Shaping a Minibinder for a Biotin Carboxyl Carrier Protein

The target is the biotin carboxyl carrier protein subunit of acetyl-CoA carboxylase from a Bacteroidales bacterium: MEDQFNVNDQEQFVDFVIDNDVYRTTLNKTYKKRKPYEPHNPKKITSFMPGTIQEVFVAPGQEVTATTVLCILEAMKMKNLIFPPYNGVIKAINVTSGQMVPKNFVLIELE

The starting design is a helical minibinder of 93 residues: SEYEMYRRIQRVAREFFRRLGEEDEDEVYTFYQMLFNILRELDIDPERVTAEKLLRLFRRAGLKNASEFMEFLMEGYRRDREALRRFLRRFFQ

Modelled complex:
């Protein structure tokens, strides 16, 4: 298995091509004790990495769609456009421009 | 437009997760947020990105789940943006 790439080996990524349906099945068999009958996604939009909020484009009470840009999170020298996971109405905005946020910080909440 | 690119990447990511048998909606959302922003920054043609090619990359990279795939792409970008760009452009030809 050549032509594999190493992302500079910092994470010790190995060039193995053995990921098949067997591993996905095993992962499903390890079935995390999730609560499928319980609403566990309270429409909280979180940062997926630490960064700085550059701009917030929405306000509480505003109707948004899944393609509405809510804010910009600057991380990894990249301006990350943040969209909502589904259509909704903005309940709360927990950040302001220039604010540094850690990973998993609740940026914006949908009703 | 960026909206059209986002919608395509969203659809592609959802199909990719369906084929993996992964149903965690938070993970799907985080993945296509990350994927869209990386592809946008690297100026990758979204018309060349398909769920089939994502699966090929996933398997060839020896990844075990979508979380590892997300880390693979983010770390590649963080470590050597140009190397990742060149690789993805070739892979998605």
């Amino acid at each position: 298995m050549e032509d594999q790439f190493n992302v500079n080996d910092q994470e010790q990524f190995v060039d193995f091509v053995i990921d098949n349906d067997v591993y996905r099945t095993t992962l499903n068999k390890t079935y995390k004790k999730r609560k499928p009958y319980e609403p566990h996604n309270p429409k909280k939009i979180t940062s997926f990495m630490p960064g700085t909020i550059q701009e917030v484009f929405v306000a509480p009470g505003q109707e948004v769609t899944a393609t509405t840009v809510l804010c910009i999170l600057e991380a990894m020298k990249m301006k990350n456009l943040i969209f909502p996971p589904y259509n909704g109405v903005i309940k709360a905005i927990n950040v302001t421009s220039g604010q540094m946020v850690p990973k998993n910080f609740v940026l914006i909440e949908l009703e | 437009s960026e909206y059209e690119m986002y919608r395509r990447i969203q659809r592609v990511a959802r199909e990719f997760f369906r084929r993996l048998g992964e149903e965690d909606e938070d993970e799907v959302y985080t993945f296509y947020q990350m994927l869209f922003n990386i592809l946008r920054e690297l100026d990758i043609d979204p018309e060349r990105v398909t769920a089939e090619k994502l699966l090929r990359l996933f398997r060839r990279a020896g990844l075990k789940n979508a979380s590892e795939f997300m880390e693979f792409l983010m770390e590649g970008y963080r470590r050597d943006r140009e190397a990742l760009r060149r690789f993805l452009r070739r892979f998605f030809q």

The site centers on the target stretch from Met76 to Pro85, which includes a strand with an accessible backbone, and on nearby target Phe48 and Met49. The binder meets it mainly with helix 2, supported by helices 1 and 4.

All structures and binding outcomes here are predicted by a model, not measured. Each round changes binder residues in the parent, the best design so far.

Problem. What happens if we change tyrosine 29 to phenylalanine, phenylalanine 36 to leucine, glutamate 41 to glutamine and phenylalanine 72 to isoleucine?

Solution. The variant greatly underperforms in silico and cannot be placed reliably. In the parent, Tyr29 hydrogen-bonds to the target's Phe83 backbone, while the other three cover target Phe13, Met78, Leu81 and Phe83. Losing a hydroxyl and two aromatic rings may weaken several supports at once.

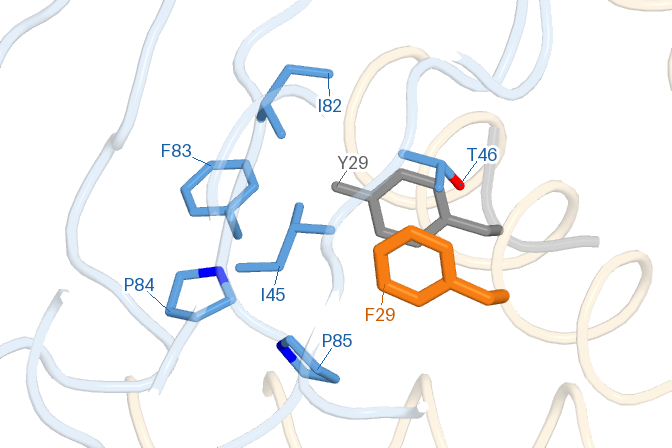
Tyrosine 29 to phenylalanine near target Phe83, Pro84 and Pro85, with the old side chain gray, the new orange and target residues blue. These views use one predicted model apiece and draw its polar contacts as dashes; the text follows the consensus of the predictions, so the two can differ.

Problem. What about tyrosine 6 to isoleucine, in helix 1, with glutamine 33 to tryptophan, in helix 2?

Solution. Predicted affinity falls sharply, leaving no trustworthy pose. Both original residues lie against target Phe83, and binder Gln33 also bonds to its backbone. Tryptophan may be too bulky here.

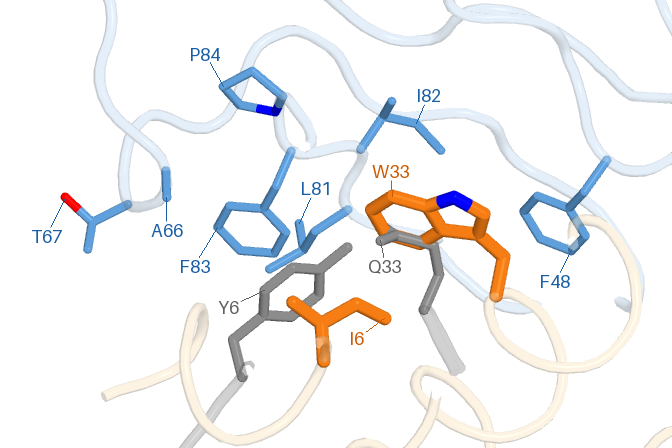
Glutamine 33 to tryptophan and tyrosine 6 to isoleucine, with target Phe48, Thr67 and Phe83.

Problem. How does leucine 63 to tyrosine, in a loop, fare with arginine 79 to glutamine, in helix 4?

Solution. The pair underperforms in silico. Neither original residue holds a steady contact. The pose shifts and the new tyrosine merely grazes target Ile18 and Thr26, which does not explain the loss.

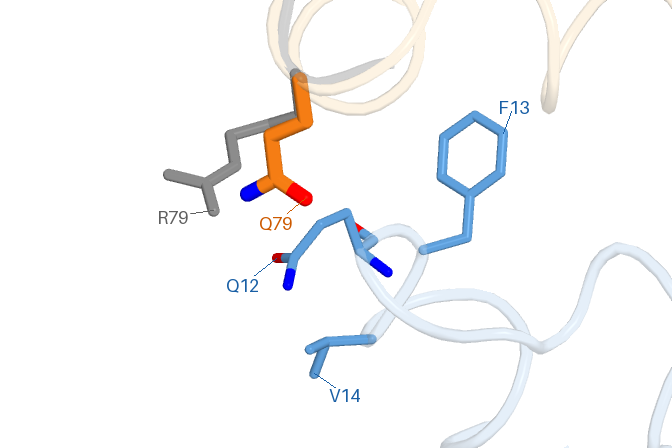
Arginine 79 to glutamine near target Gln12, Phe13 and Val14, overlaid in the variant's pose.

Problem. What follows from tyrosine 6 to leucine, glutamine 33 to tyrosine, asparagine 37 to tryptophan and arginine 40 to tryptophan?

Solution. This set is expected to reduce affinity severely, and its placement is uncertain. Binder Gln33, Asn37 and Arg40 originally hydrogen-bond to the backbone of target Phe83, Leu81 and Lys79, respectively. Three large rings probably fit poorly along that strand.

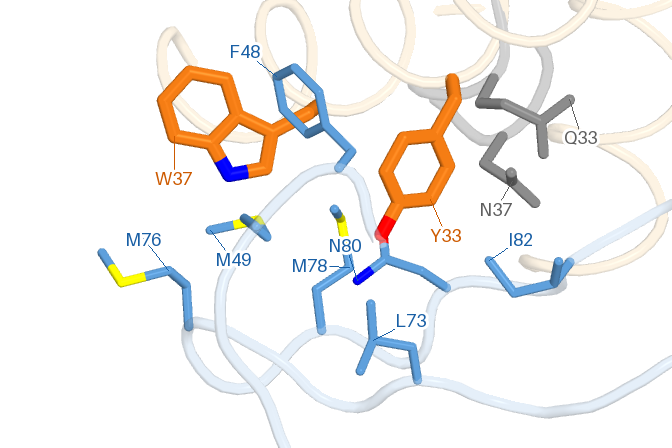
Glutamine 33 to tyrosine and asparagine 37 to tryptophan, with target Phe48, Met78, Asn80 and Ile82.

Problem. What do phenylalanine 58 to methionine, in helix 3, and arginine 78 to aspartate, in helix 4, do?

Solution. The prediction is about level, and the parent stays. Binder position 58 remains out of steady contact. Position 78 rests on target Met76 with either charge, suggesting that charge matters little there.

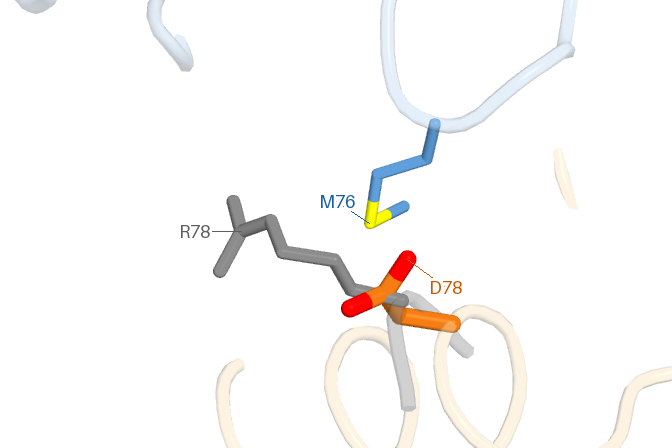
Arginine 78 to aspartate beside target Met76.

Problem. Within helix 2, what of phenylalanine 36 to leucine with arginine 40 to glutamine?

Solution. Modelled affinity drops steeply, without a dependable pose. The parent's Phe36 covers target Leu81 and Phe83, while its Arg40 reaches target Leu81 and the Lys79 backbone. Smaller side chains may fail to span this patch.

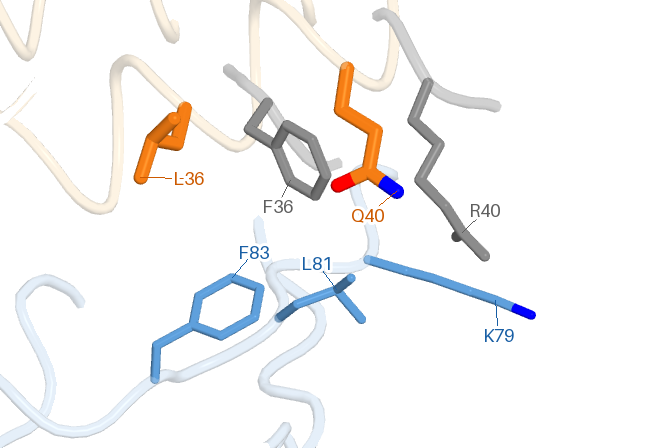
Arginine 40 to glutamine and phenylalanine 36 to leucine, with target Lys79, Leu81 and Phe83.

Problem. What comes of tyrosine 29 to valine, glutamine 33 to methionine, phenylalanine 58 to lysine and arginine 79 to leucine?

Solution. In silico, it underperforms by a wide margin. Binder Val29 loses steady contact and Lys58 makes none. The methionine keeps target Phe48 and the leucine finds target Phe16 and Asn20, apparently too little to offset the lost bonds to the target's Phe83 backbone.

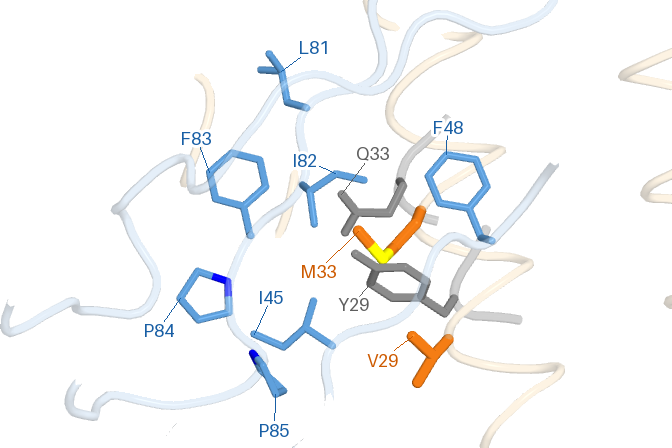
Glutamine 33 to methionine and tyrosine 29 to valine, with target Phe48, Phe83 and Pro85.

Problem. And glutamine 33 to valine with arginine 40 to isoleucine?

Solution. A large loss of affinity is predicted, and no convincing pose emerges. Neither replacement side chain can hydrogen-bond to the target backbone as the originals do. Both also branch close to their own backbone, which may strain helix 2.

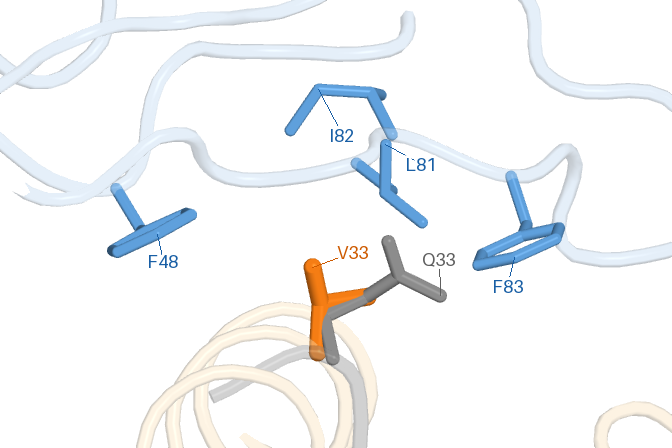
Glutamine 33 to valine among target Phe48, Ile82 and Phe83.

Problem. What happens with glutamate 2 to aspartate, in helix 1, and aspartate 26 to histidine, in helix 2?

Solution. This design outperforms in silico and becomes the parent. Binder position 2 still skims target Leu81. Where aspartate only brushes target His40 and Asn41, the histidine ring packs against His40 and hydrogen-bonds to it, a plausible source of the gain. The pose also shifts: binder Leu57 and Arg60 reach target Phe16, the latter also bonding to the target's Val17 backbone, while binder Arg40 loses its backbone bond.

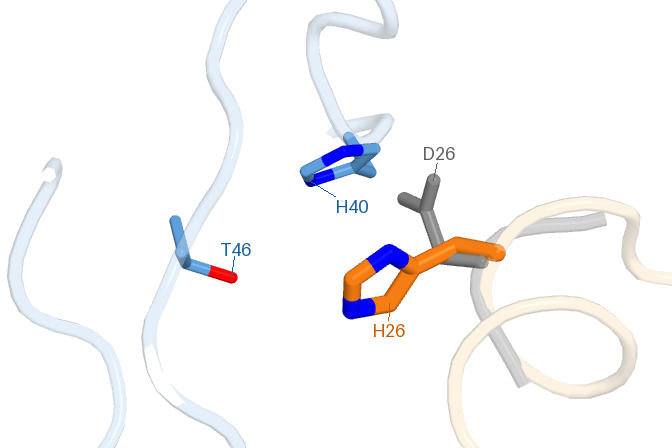
Aspartate 26 to histidine near target His40 and Thr46, overlaid in the variant's pose.

Problem. How about glutamine 33 to arginine with arginine 79 to serine?

Solution. Together they are expected to reduce affinity greatly. Binder Arg33 keeps target Phe48 but moves its backbone bond from target Phe83 to Thr46. The serine gives up the parent's contacts with target Arg24 and Thr26, and helix 3 loses its recent contacts too.

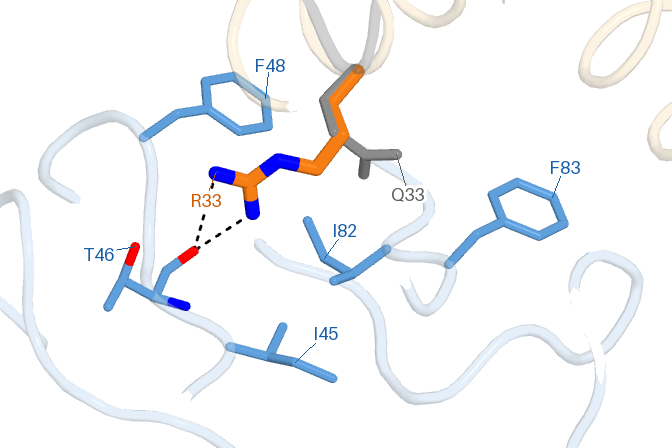
Glutamine 33 to arginine near target Thr46, Phe48 and Phe83, overlaid in the variant's pose.

Problem. What results from glutamate 27 to lysine, arginine 40 to aspartate, phenylalanine 72 to tyrosine and alanine 83 to valine?

Solution. The variant underperforms heavily in silico, with its position unresolved. The parent's Glu27 has no steady partner, but its Arg40 meets target Leu81, its Phe72 target Phe16, Thr25 and Leu27, and its Ala83 target Tyr23. Short, charged aspartate beside a leucine is one suspect.

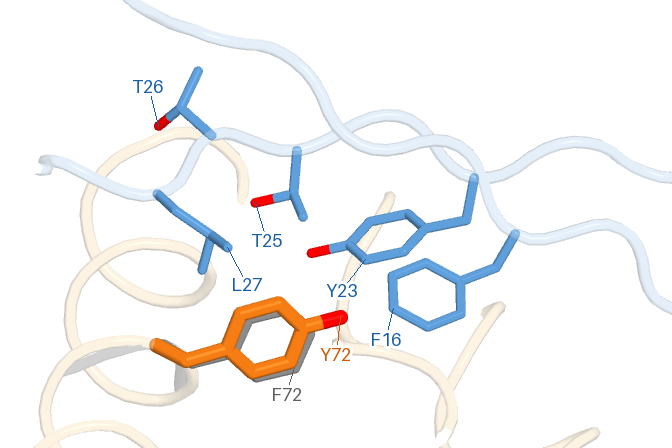
Phenylalanine 72 to tyrosine near target Phe16, Thr25 and Leu27, overlaid in the earlier pose.

Problem. What of glutamine 33 to leucine with arginine 56 to glutamate, in helix 3?

Solution. The pair is expected to enhance affinity, and both changes carry forward. Binder Leu33 gives up the backbone bond but nestles against target Phe48 and Ile82, suggesting that a well-shaped hydrophobic side chain can compensate. Binder position 56 has no steady contact either way, and the gain comes despite binder Leu57 and Arg60 losing their contacts.

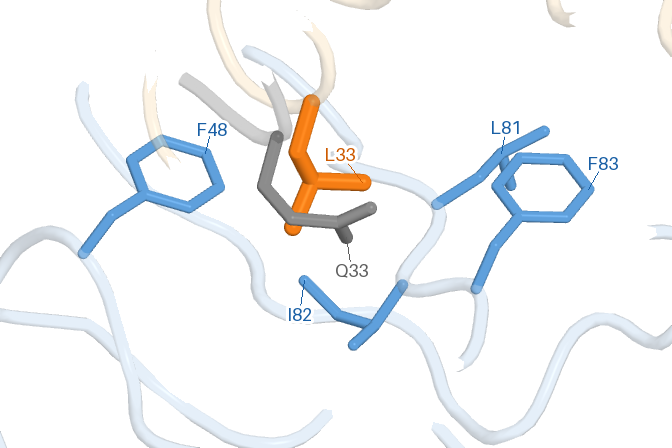
Glutamine 33 to leucine among target Phe48, Ile82 and Phe83.

Problem. What do lysine 64 to arginine, in a loop, and methionine 74 to glutamine, in helix 4, do?

Solution. Computed affinity hardly moves, so neither is kept. The glutamine retains target Met76 but loses Met49, and the arginine grazes target Tyr31. Binder Tyr3 gains contact with target Phe83, perhaps balancing the loss.

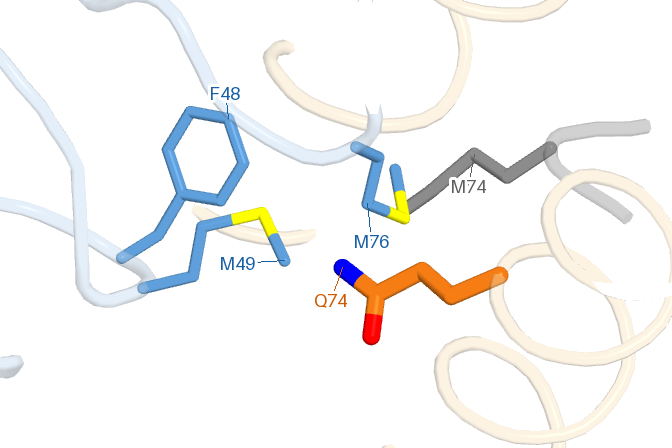
Methionine 74 to glutamine beside target Phe48, Met49 and Met76.

Problem. How does histidine 26 to tyrosine fare with arginine 79 to glutamate?

Solution. It strongly underperforms in silico and adopts a different pose. The tyrosine leaves target His40 for Pro42, Lys44 and Thr46, while the glutamate loses light contact with target Phe16 and Tyr23. Although the tyrosine forms new hydrogen bonds, these alone do not secure a better prediction.

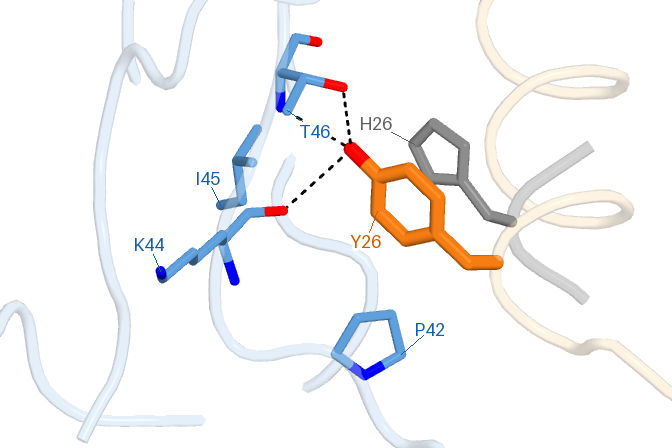
Histidine 26 to tyrosine near target Pro42, Lys44 and Thr46, overlaid in the variant's pose.

Problem. In helix 5, what about arginine 86 to glutamine and phenylalanine 87 to methionine?

Solution. The variant roughly matches the parent in silico and is set aside. Binder position 86 stays without a steady partner, and the new methionine keeps target Phe13 while losing Gln10. Binder Met70 picks up target Phe48, so the exchanges may cancel.

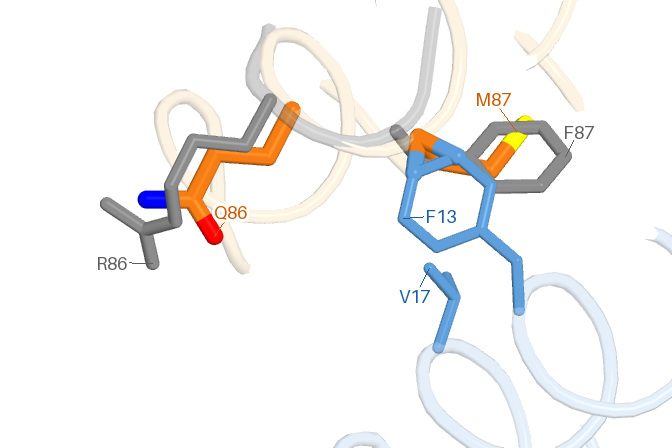
Phenylalanine 87 to methionine and arginine 86 to glutamine near target Phe13 and Val17, overlaid in the variant's pose.

Problem. What follows from arginine 40 to tyrosine with phenylalanine 72 to tryptophan?

Solution. Expected affinity is much reduced. Binder position 40 loses target Leu81, while position 72 moves from target Phe13 and Val17 to Phe16, Tyr23 and Thr25. The bulky rings may displace the binder from its seat on the strand.

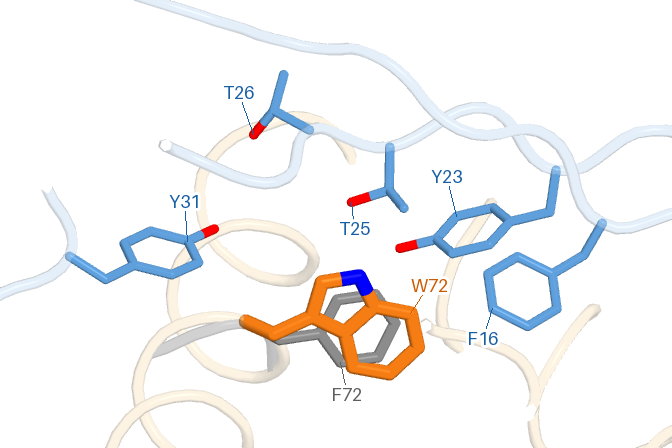
Phenylalanine 72 to tryptophan near target Phe16, Tyr23 and Thr25, overlaid in the variant's pose.

Problem. What comes of tyrosine 3 to leucine, tyrosine 29 to tryptophan, asparagine 37 to isoleucine and phenylalanine 72 to glutamate?

Solution. The set falls far below the parent in silico and lacks a reliable pose. It replaces the side chains that bond to the backbone of target Phe83 and Leu81, alters one touching target Thr67, and puts charge where phenylalanine meets nonpolar target Phe13 and Val17. Any of these could contribute.

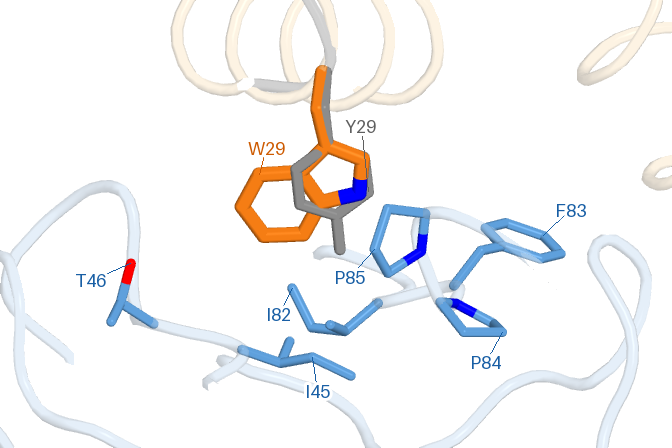
Tyrosine 29 to tryptophan near target Phe83, Pro84 and Pro85, overlaid in the earlier pose.

Problem. What comes of tyrosine 3 to glycine, phenylalanine 17 to methionine, phenylalanine 72 to proline and phenylalanine 87 to tyrosine?

Solution. This variant outperforms the parent in silico and replaces it. The proline trades target Phe13 and Val17 for Leu27. The glycine now only brushes target Thr67, the tyrosine leaves target Gln10 and Phe13 to graze Val14, and binder position 17 still has no steady contact. Binder Met74 takes over from Ile38 against target Met78. Proline may reshape helix 4 favorably, but no single change can be credited.

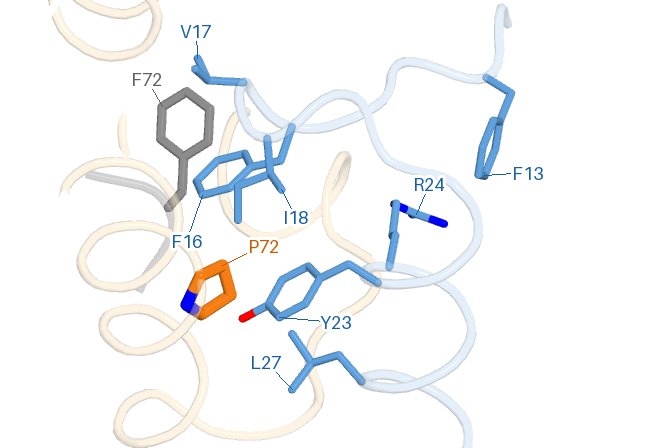
Phenylalanine 72 to proline among target Phe13, Val17, Tyr23 and Leu27.

Problem. What happens with arginine 40 to histidine and lysine 64 to arginine?

Solution. Predicted affinity is essentially unchanged, and the parent stands. The histidine touches target Leu81 more lightly, the new arginine skims target Tyr31, and binder Tyr29 stops packing against target Phe83. The contacts do not explain why this is tolerated.

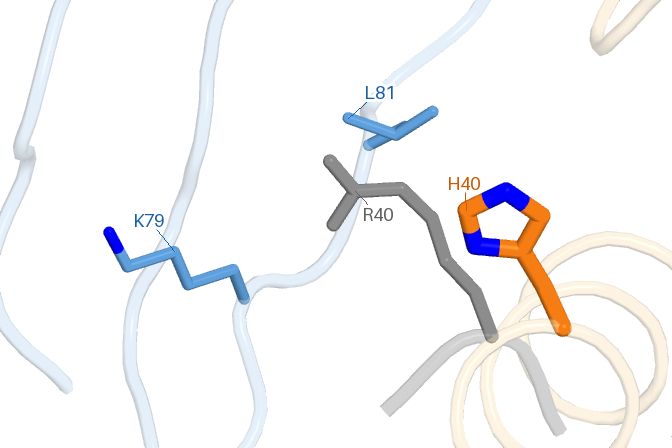
Arginine 40 to histidine beside target Lys79 and Leu81.

The best design carries Asp2, Gly3, Met17, His26, Leu33, Glu56, Pro72 and Tyr87, and far outperforms the start in silico, with a confidently predicted interface: SDGEMYRRIQRVAREFMRRLGEEDEHEVYTFYLMLFNILRELDIDPERVTAEKLLELFRRAGLKNASEFMEPLMEGYRRDREALRRYLRRFFQ

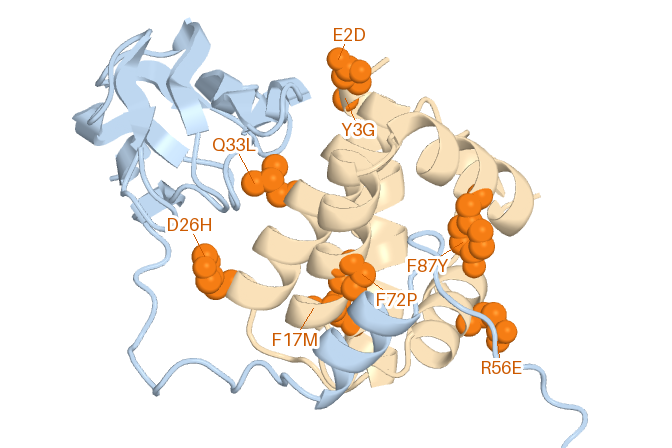
The final complex, with the target pale blue, the binder pale orange and side chains that differ from the start as orange spheres.

What does this target want? The predictions favor a helix laid along its strand, combining backbone hydrogen bonds with fitted hydrophobic packing. Binder Tyr29 and Asn37 supply polar groups for the backbone of target Phe83 and Leu81. Binder Leu33 fits against target Phe48 and Ile82, the ring of binder Phe36 covers target Leu81 and Phe83, and binder His26 pairs with target His40. Binder position 40 accepts arginine or histidine beside target Leu81.

Around this core, the favored design sets its Tyr6 on target Phe83, its Met74 and Tyr77 on target Met76 and Met78, and its compact Pro72 on target Leu27. Binder positions 64, 74, 78, 86 and 87 appear to allow some variation.

Because changes always come in groups, the warnings are inferences. The predictions favor leaving binder Tyr29, Phe36, Asn37 and Arg79 intact, and avoiding tyrosine at position 26 and glutamine, aspartate, isoleucine, tyrosine or tryptophan at 40. At position 33 they disfavor designs with large aromatics, arginine, valine or methionine, so shape seems to matter there as much as hydrophobicity.